The target was a toxin of the RelE/ParE family, part of a type II toxin-antitoxin system from Raoultibacter; the sequence shown may be a single domain of it.

Target sequence: MCARGEWGQLGKCKRECARSMVYAVNKTESFENDYDGALKYLVEVLKSPQAALSLLGEVDNAIGLLSENPFVHAVSSKPTLHARNAREHFVRNCVIVYRIEGDQVLFVRMFHQTQLYELHDMRFDSP

Starting binder, a miniprotein of 63 residues: NLYMYRQMAGDSPRARFLRRVYLRYRIMKSNGMSEEDAVARLFRQYPDRKDDIREVVEYYKSQ

Predicted structure:
Amino acid sequence: MCARGEWGQLGKCKRECARSMVYAVNKTESFENDYDGALKYLVEVLKSPQAALSLLGEVDNAIGLLSENPFVHAVSSKPTLHARNAREHFVRNCVIVYRIEGDQVLFVRMFHQTQLYELHDMRFDSP
Amino acid sequence: NLYMYRQMAGDSPRARFLRRVYLRYRIMKSNGMSEEDAVARLFRQYPDRKDDIREVVEYYKSQ
């Protein structure tokens, strides 16, 4: 298009297109199961429906943030996550593991920060 | 409501989703959140499941 050809200054057109882009946030069944488990743990074991509500709010905020700027976090430097192009978003005591796939953001897992650490240690300590 | 009880009782993907939404809605309501605010949060998380969310909310209100 002629008008778009005049916007052929790559920087302006590219910047404006990238800034306006909103990603669809989708969730795997594994993520949903992790999320439910975290909520049930907070309510049933820790007896804190207020902490469960807080987690609900933090996930809402994550969806909003990552839909607008999923590149805010680099690909994880943890080897198993790096191999999968996975990124980490930290929400209080949990981490959302996600990937960017085309024009969508895919939430893959949710771990408690202690669980994620223990799982890596146990795996790497095994001969 | 027997209809929704039956819809939520199975192992189907929809039954699991309905129970998932019910858990989250109960958490929000137990903390004093308004129906409007709770529904808005669920719509953000599951924007393509609004009818299912509405059915769960109506079920909750019937209890």

The site was mostly helical. It combined an acidic patch (target E29, E32 and D36) with a largely hydrophobic stretch (Y35, L39, V43, P49, A52, L53 and L56), with D60, I63 and the strand residue K27 alongside. The binder's second helix presented R20 and R24 to the acids and I27 to the hydrophobic stretch, while its third helix and the following loop supplied R44, Q45 and Y46.

Binding was never measured; every structure and outcome here came from a predictive model. Each variant was built on, and compared with, the best design so far, called the incumbent.

## Variant 1

Changing I to V at position 27, R to E at 44 and Q to D at 45 was predicted to make the binder far less potent. No reliable pose emerged. Binder R44 had formed a salt bridge with target D60, and Q45 had hydrogen-bonded to it, so two new acids there plausibly turned attraction into repulsion.

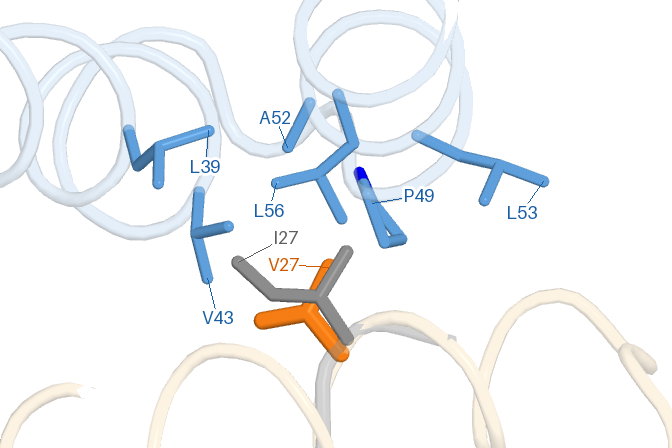
I to V at position 27, overlaid on the earlier pose near target L39, V43, A52, L53 and L56, with the old side chain gray, the new one orange and target residues blue. Each close-up shows one of several predicted models, with close polar atoms joined by dashes; the text follows the consensus of the predictions, so the two can differ.

## Variant 2

With N to D at position 31, R to K at 44 and Y to F at 46, the modelled target was engaged far worse than by the incumbent. The binder adopted a different pose. Its N31 had hydrogen-bonded to the backbone of target P49, whereas aspartate, lacking a side-chain donor, only grazed Q50. Binder K44 and F46 found no lasting partners.

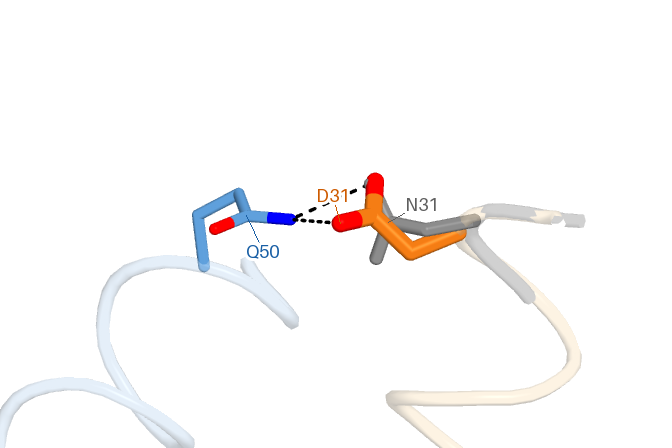
N to D at position 31 near target Q50, with the old binder overlaid on the new pose.

## Variant 3

The variant with R to M at position 20, N to D at 31 and R to K at 41 showed a large loss in predicted affinity. Its placement was uncertain. Binder R20 had bridged target E29 and D36 and hydrogen-bonded to N33, a network that methionine could not reproduce.

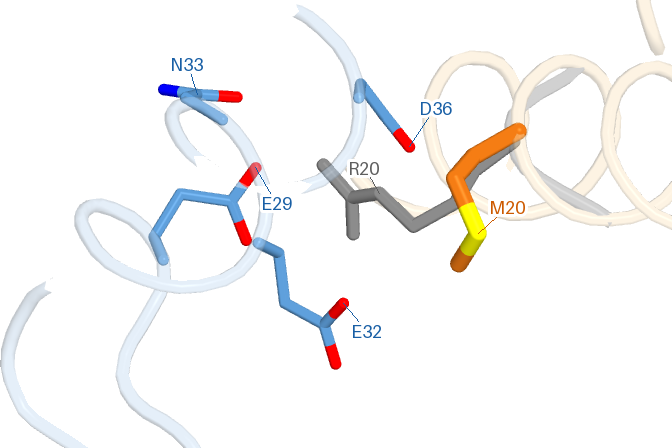
R to M at position 20, overlaid on the earlier pose near target E29, E32, N33 and D36.

## Variant 4

The model suggested that R to Y at position 24, N to D at 31 and Q to H at 45 greatly hindered recognition. It could not settle on a pose. Binder R24 had paired with target E32 and D36 while lying against Y35, L39 and L56; tyrosine offered nonpolar surface but no charge.

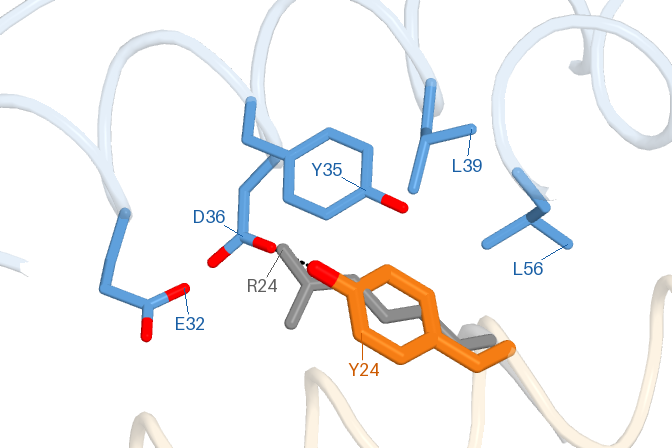
R to Y at position 24, with target E32, Y35, D36, L39 and L56.

## Variant 5

After R to S at position 24, I to M at 27 and S to P at 30, the predicted interaction lost much of its strength. No dependable complex formed. Serine lacked arginine's reach and charge, and proline may have distorted the binder's second helix.

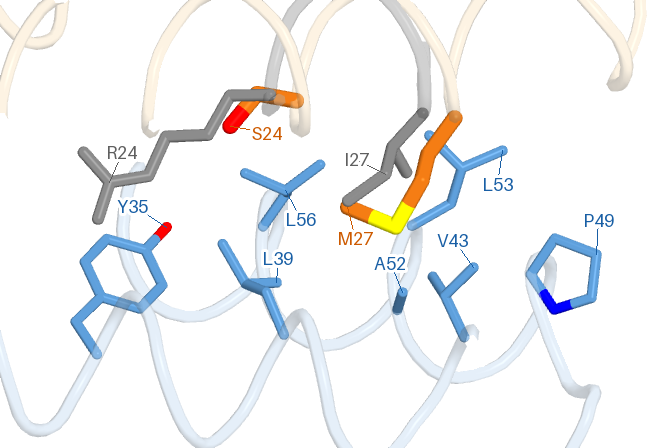
I to M at position 27 and R to S at 24, with target Y35, L39, V43, A52, L53 and L56.

## Variant 6

Set against the incumbent, the variant with I to F at position 27, R to Y at 41 and Q to E at 45 was expected to bind far more weakly. The pose shifted. Binder F27 missed target L39, and R24 lost its packing on L39 and L56, suggesting that the ring was too bulky. Binder E45 kept only a backbone hydrogen bond to target K27, and a new bond from binder Y41 to target Y35 did not make up the difference.

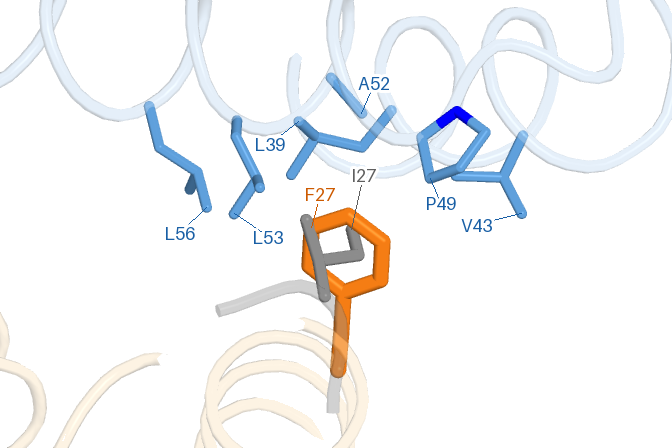
I to F at position 27, with target L39, V43, A52, L53 and L56.

## Variant 7

Changing L to K at position 23, R to P at 24 and N to Q at 31 left the binder about equally potent in the prediction. Binder P24 touched only target L56, and R20 lost D36, but K23 formed its own salt bridge with that acid, perhaps compensating. Binder Q31 rested on target P49 and L53. The starting design remained the incumbent.

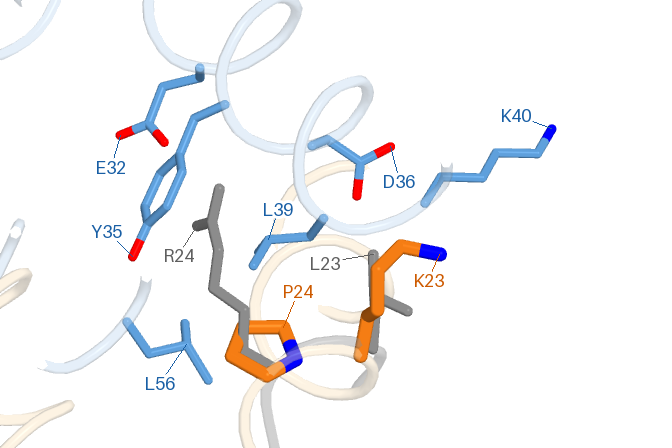
R to P at position 24 and L to K at 23, with target E32, D36, L39, K40 and L56.

## Variant 8

With I to V at position 27, N to A at 31 and R to L at 41, the target was predicted to be engaged better than by the incumbent. Binder A31 packed on target P49 and L53, exchanging the hydrogen bond to P49 for one from its own backbone to Q50. Binder V27 touched fewer residues than isoleucine had, keeping target A52 and L56, while L41 settled against D60, which arginine had only brushed. Smaller side chains may have let the helices seat more closely, though no single change could be credited. All three were carried forward.

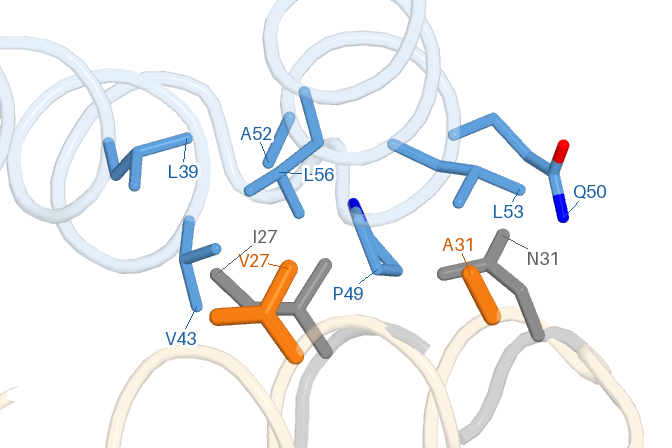
I to V at position 27 and N to A at 31, with target P49, Q50, A52, L53 and L56.

## Variant 9

For R to M at position 16, R to K at 20 and S to K at 30, the computed result was a large loss in affinity. Binder R16 and R20 had both paired with target E29. Now M16 and K30 had no steady partner, and K20 bridged only target E32. Lysine kept the charge but apparently could not replace arginine's broad, multiply bonding guanidinium group.

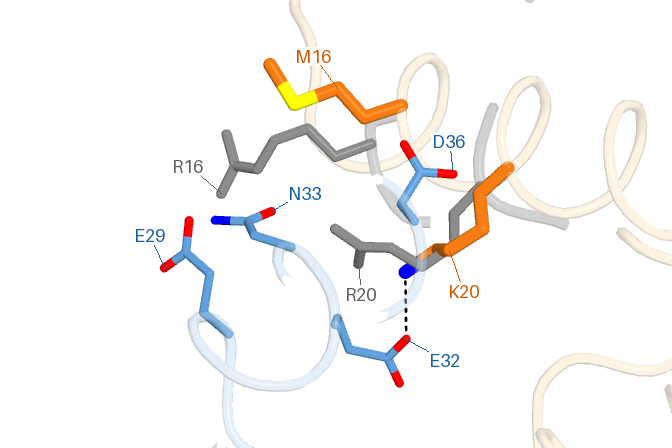
R to K at position 20 and R to M at 16, with target E29, E32, N33 and D36.

## Variant 10

The model indicated that R to I at position 20, V to A at 27 and Y to F at 46 severely impaired recognition. Binder I20 and A27 scarcely reached the target, and F46, without the hydroxyl, lost target K27 and E32. Neighbouring salt bridges to target E29 and D36 also broke, and one gained at target E44 was evidently insufficient.

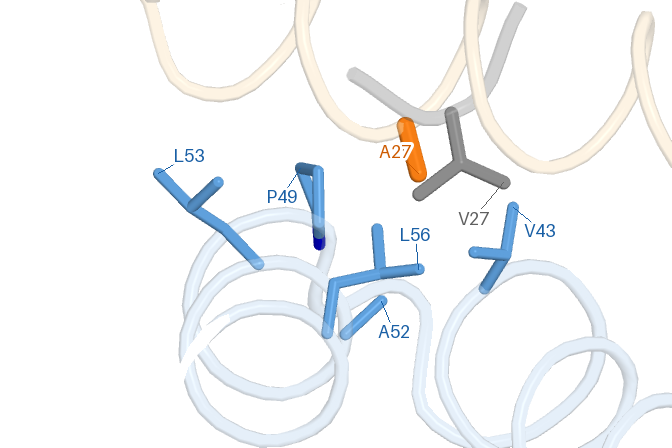
V to A at position 27, with target V43, P49, A52, L53 and L56.

## Variant 11

With R to I at position 16, R to L at 20 and R to M at 24, the modelled interaction lost strength against the incumbent. All three new side chains packed on the target: I16 on N33, L20 on E32, Y35 and D36, and M24 on Y35 and L56. Their salt bridges were gone, however, and binder Y46 released target E32. Packing seemed only a partial substitute for charge pairing.

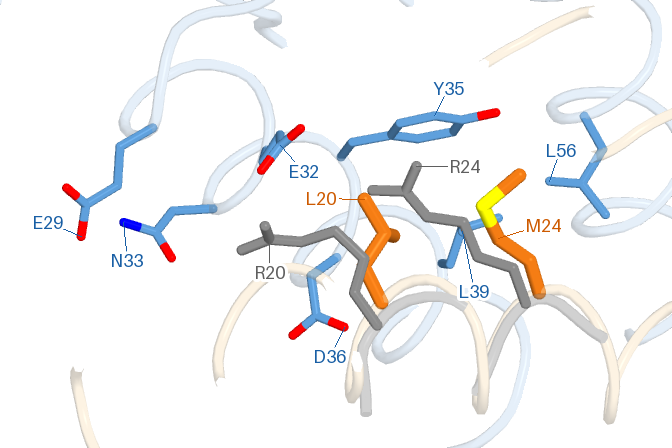
R to L at position 20 and R to M at 24, with target E29, E32, Y35, D36 and L56.

## Variant 12

The variant with V to W at position 27, L to R at 41 and Y to E at 46 was predicted to bind much more weakly than the incumbent. No credible pose was found. Tryptophan probably overfilled the space beside target A52 and L56, and glutamate put a negative charge where tyrosine had bonded to target E32.

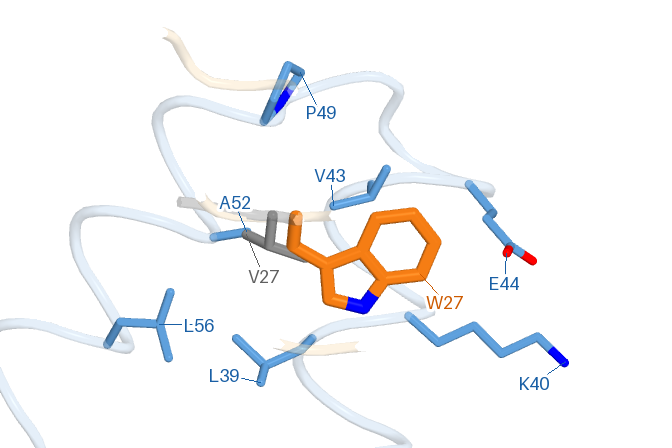
V to W at position 27, with target L39, V43, A52 and L56.

## Variant 13

Changing M to Q at position 33, R to A at 44 and Y to F at 46 lowered the binder's predicted potency. Binder Q33 still packed on target L53, but A44 gave up the salt bridge to D60 and F46 lost the bond to E32. Between them, binder Q45 lost its bonds to target K27 and Y35, suggesting that this segment held as a unit.

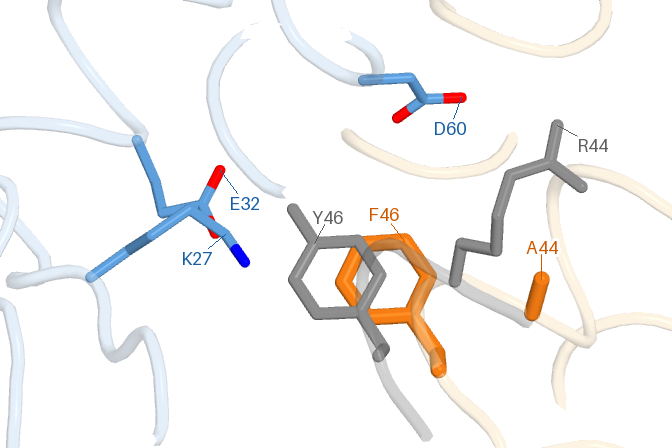
Y to F at position 46 and R to A at 44, with target K27, E32 and D60.

## Variant 14

With R to M at position 20, R to P at 24 and L to K at 41, the target was engaged far worse in the model. Binder K41 gained a salt bridge to target D60, but M20 and P24 offered only packing. Unlike variant 7, which also carried P24, this one had neither R20 nor K23 to meet the acidic patch, which may explain the difference.

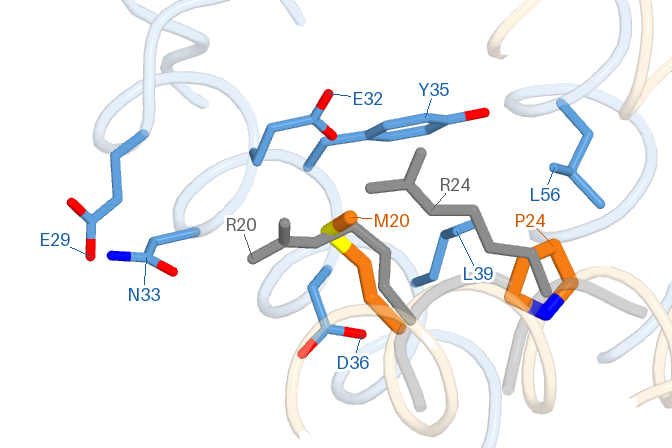
R to P at position 24 and R to M at 20, with target E29, E32, D36, L39 and L56.

## Variant 15

The variant with M to E at position 8, L to I at 23 and Q to L at 45 showed a loss in predicted affinity. Position 8 made no lasting contact before or after. Binder I23 lost leucine's contact with target K40, and L45 kept the backbone bond to target K27 but lost Y35 and I63. Branched side chains may have fitted both places poorly.

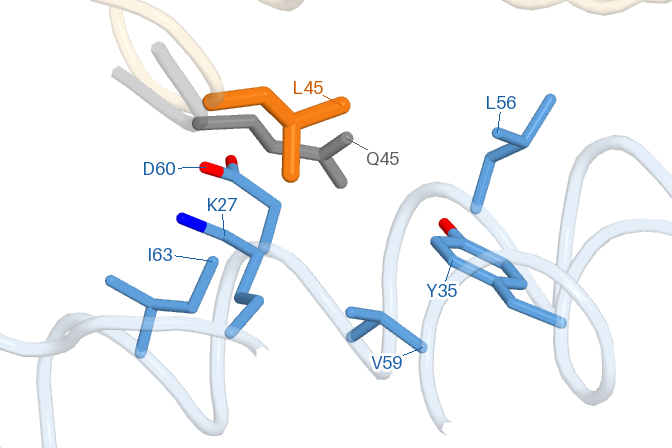
Q to L at position 45, with target K27, Y35, D60 and I63.

## Variant 16

The model suggested that R to E at position 20, R to A at 24 and L to K at 41 strongly hindered recognition. The binder shifted, and its E20 paired with target K27 but lay close to the like-charged E32. Binder A24 retained only target L56, K41 had no steady partner, and the bridges from binder R16 and R44 broke. Charge reversal at the acidic patch was a likely contributor.

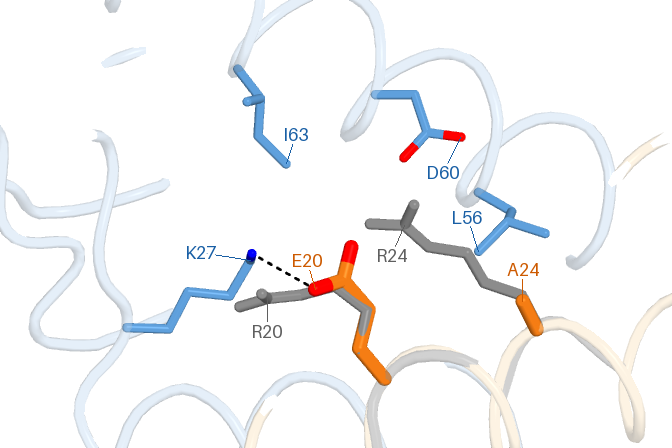
R to E at position 20 and R to A at 24 near target K27, L56, D60 and I63, with the old binder overlaid on the new pose.

## Variant 17

With Y to F at position 3, L to F at 23 and Q to M at 45, the predicted interaction gained strength over the incumbent. Binder F23 covered target L39 as well as K40. Binder M45 kept the backbone bond to target K27 and packed on K27 and Y35, replacing glutamine's hydrogen bond to Y35, although binder Y46 lost its contact with K27. Position 3 stayed off the interface, so the added nonpolar contact seemed the likelier cause. All three changes were carried forward.

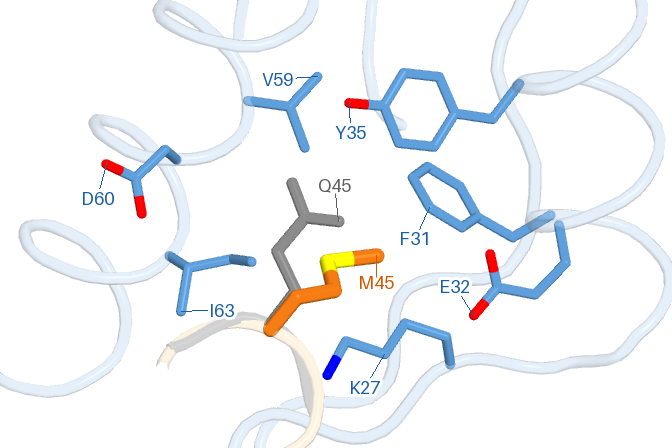
Q to M at position 45, with target K27, F31, Y35 and I63.

## Variant 18

Compared with the incumbent, the variant with F to E at position 23, V to L at 27 and M to W at 45 was expected to bind more weakly. Binder W45 packed on target Y35, L56, D60 and I63 and hydrogen-bonded to D60. However, binder E23 abandoned target L39 and K40, and L27 lost V43, which valine touched in the incumbent. Those losses may have masked any benefit from tryptophan.

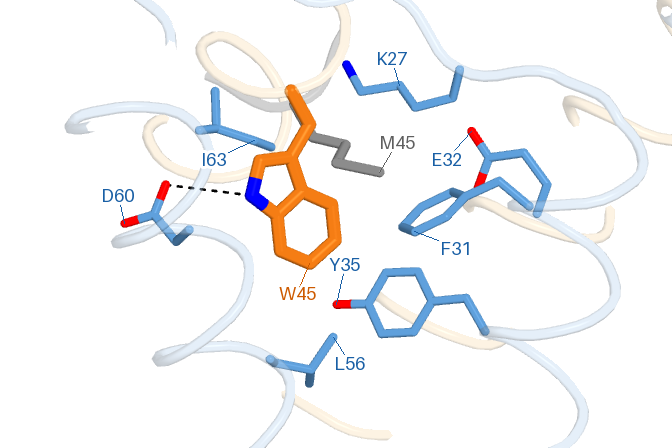
M to W at position 45, with target K27, Y35, L56, D60 and I63.

## Variant 19

Changing F to N at position 23, A to D at 31 and M to E at 33 was predicted to make the binder far less potent. The pose could not be established. All three positions had packed on the target, against L39, K40, P49 or L53, and polar or charged replacements would probably have been costly to bury.

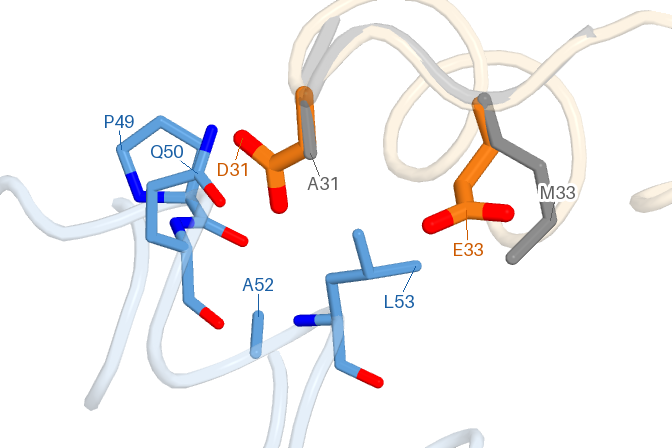
A to D at position 31 and M to E at 33, overlaid on the earlier pose near target P49, Q50, A52 and L53.

## The final design

The best design was variant 17, which combined its own changes with those of variant 8. It was predicted to bind far better than the starting design, with a confidently modelled interface.

Final sequence: NLFMYRQMAGDSPRARFLRRVYFRYRVMKSAGMSEEDAVALLFRMYPDRKDDIREVVEYYKSQ

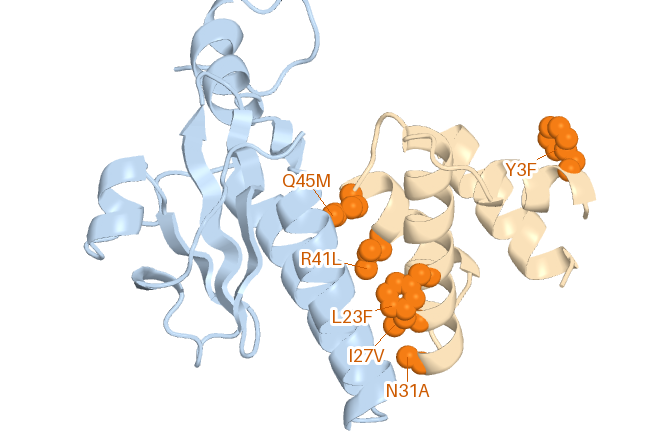
The whole final complex, with the target pale blue, the binder pale orange and the side chains that differ from the start as orange spheres.

## What the target wanted

Because changes always came in threes, these preferences were inferred from patterns. The predictions favored positive charge against target E29, E32 and D36, supplied by binder R20 and R24 with support from R16. Every variant that replaced R20 fared worse, and the loss of R24 was tolerated only when K23 reached D36. They also favored R44 opposite target D60, and Y46 with its hydroxyl on target E32.

Elsewhere they favored nonpolar side chains of fitting size on the binder: F23 over target L39 and K40, V27 among V43, A52 and L56, M28 on L56, and A31 and M33 at L53. Binder L41 lay on target L56 and D60, and M45 on K27 and Y35, with its backbone bonded to K27.

The choices to avoid, by these predictions, were acids at binder positions 20, 44, 45 and 46, aromatic bulk at 27, and aspartate at 31, which appeared only in variants that fared far worse.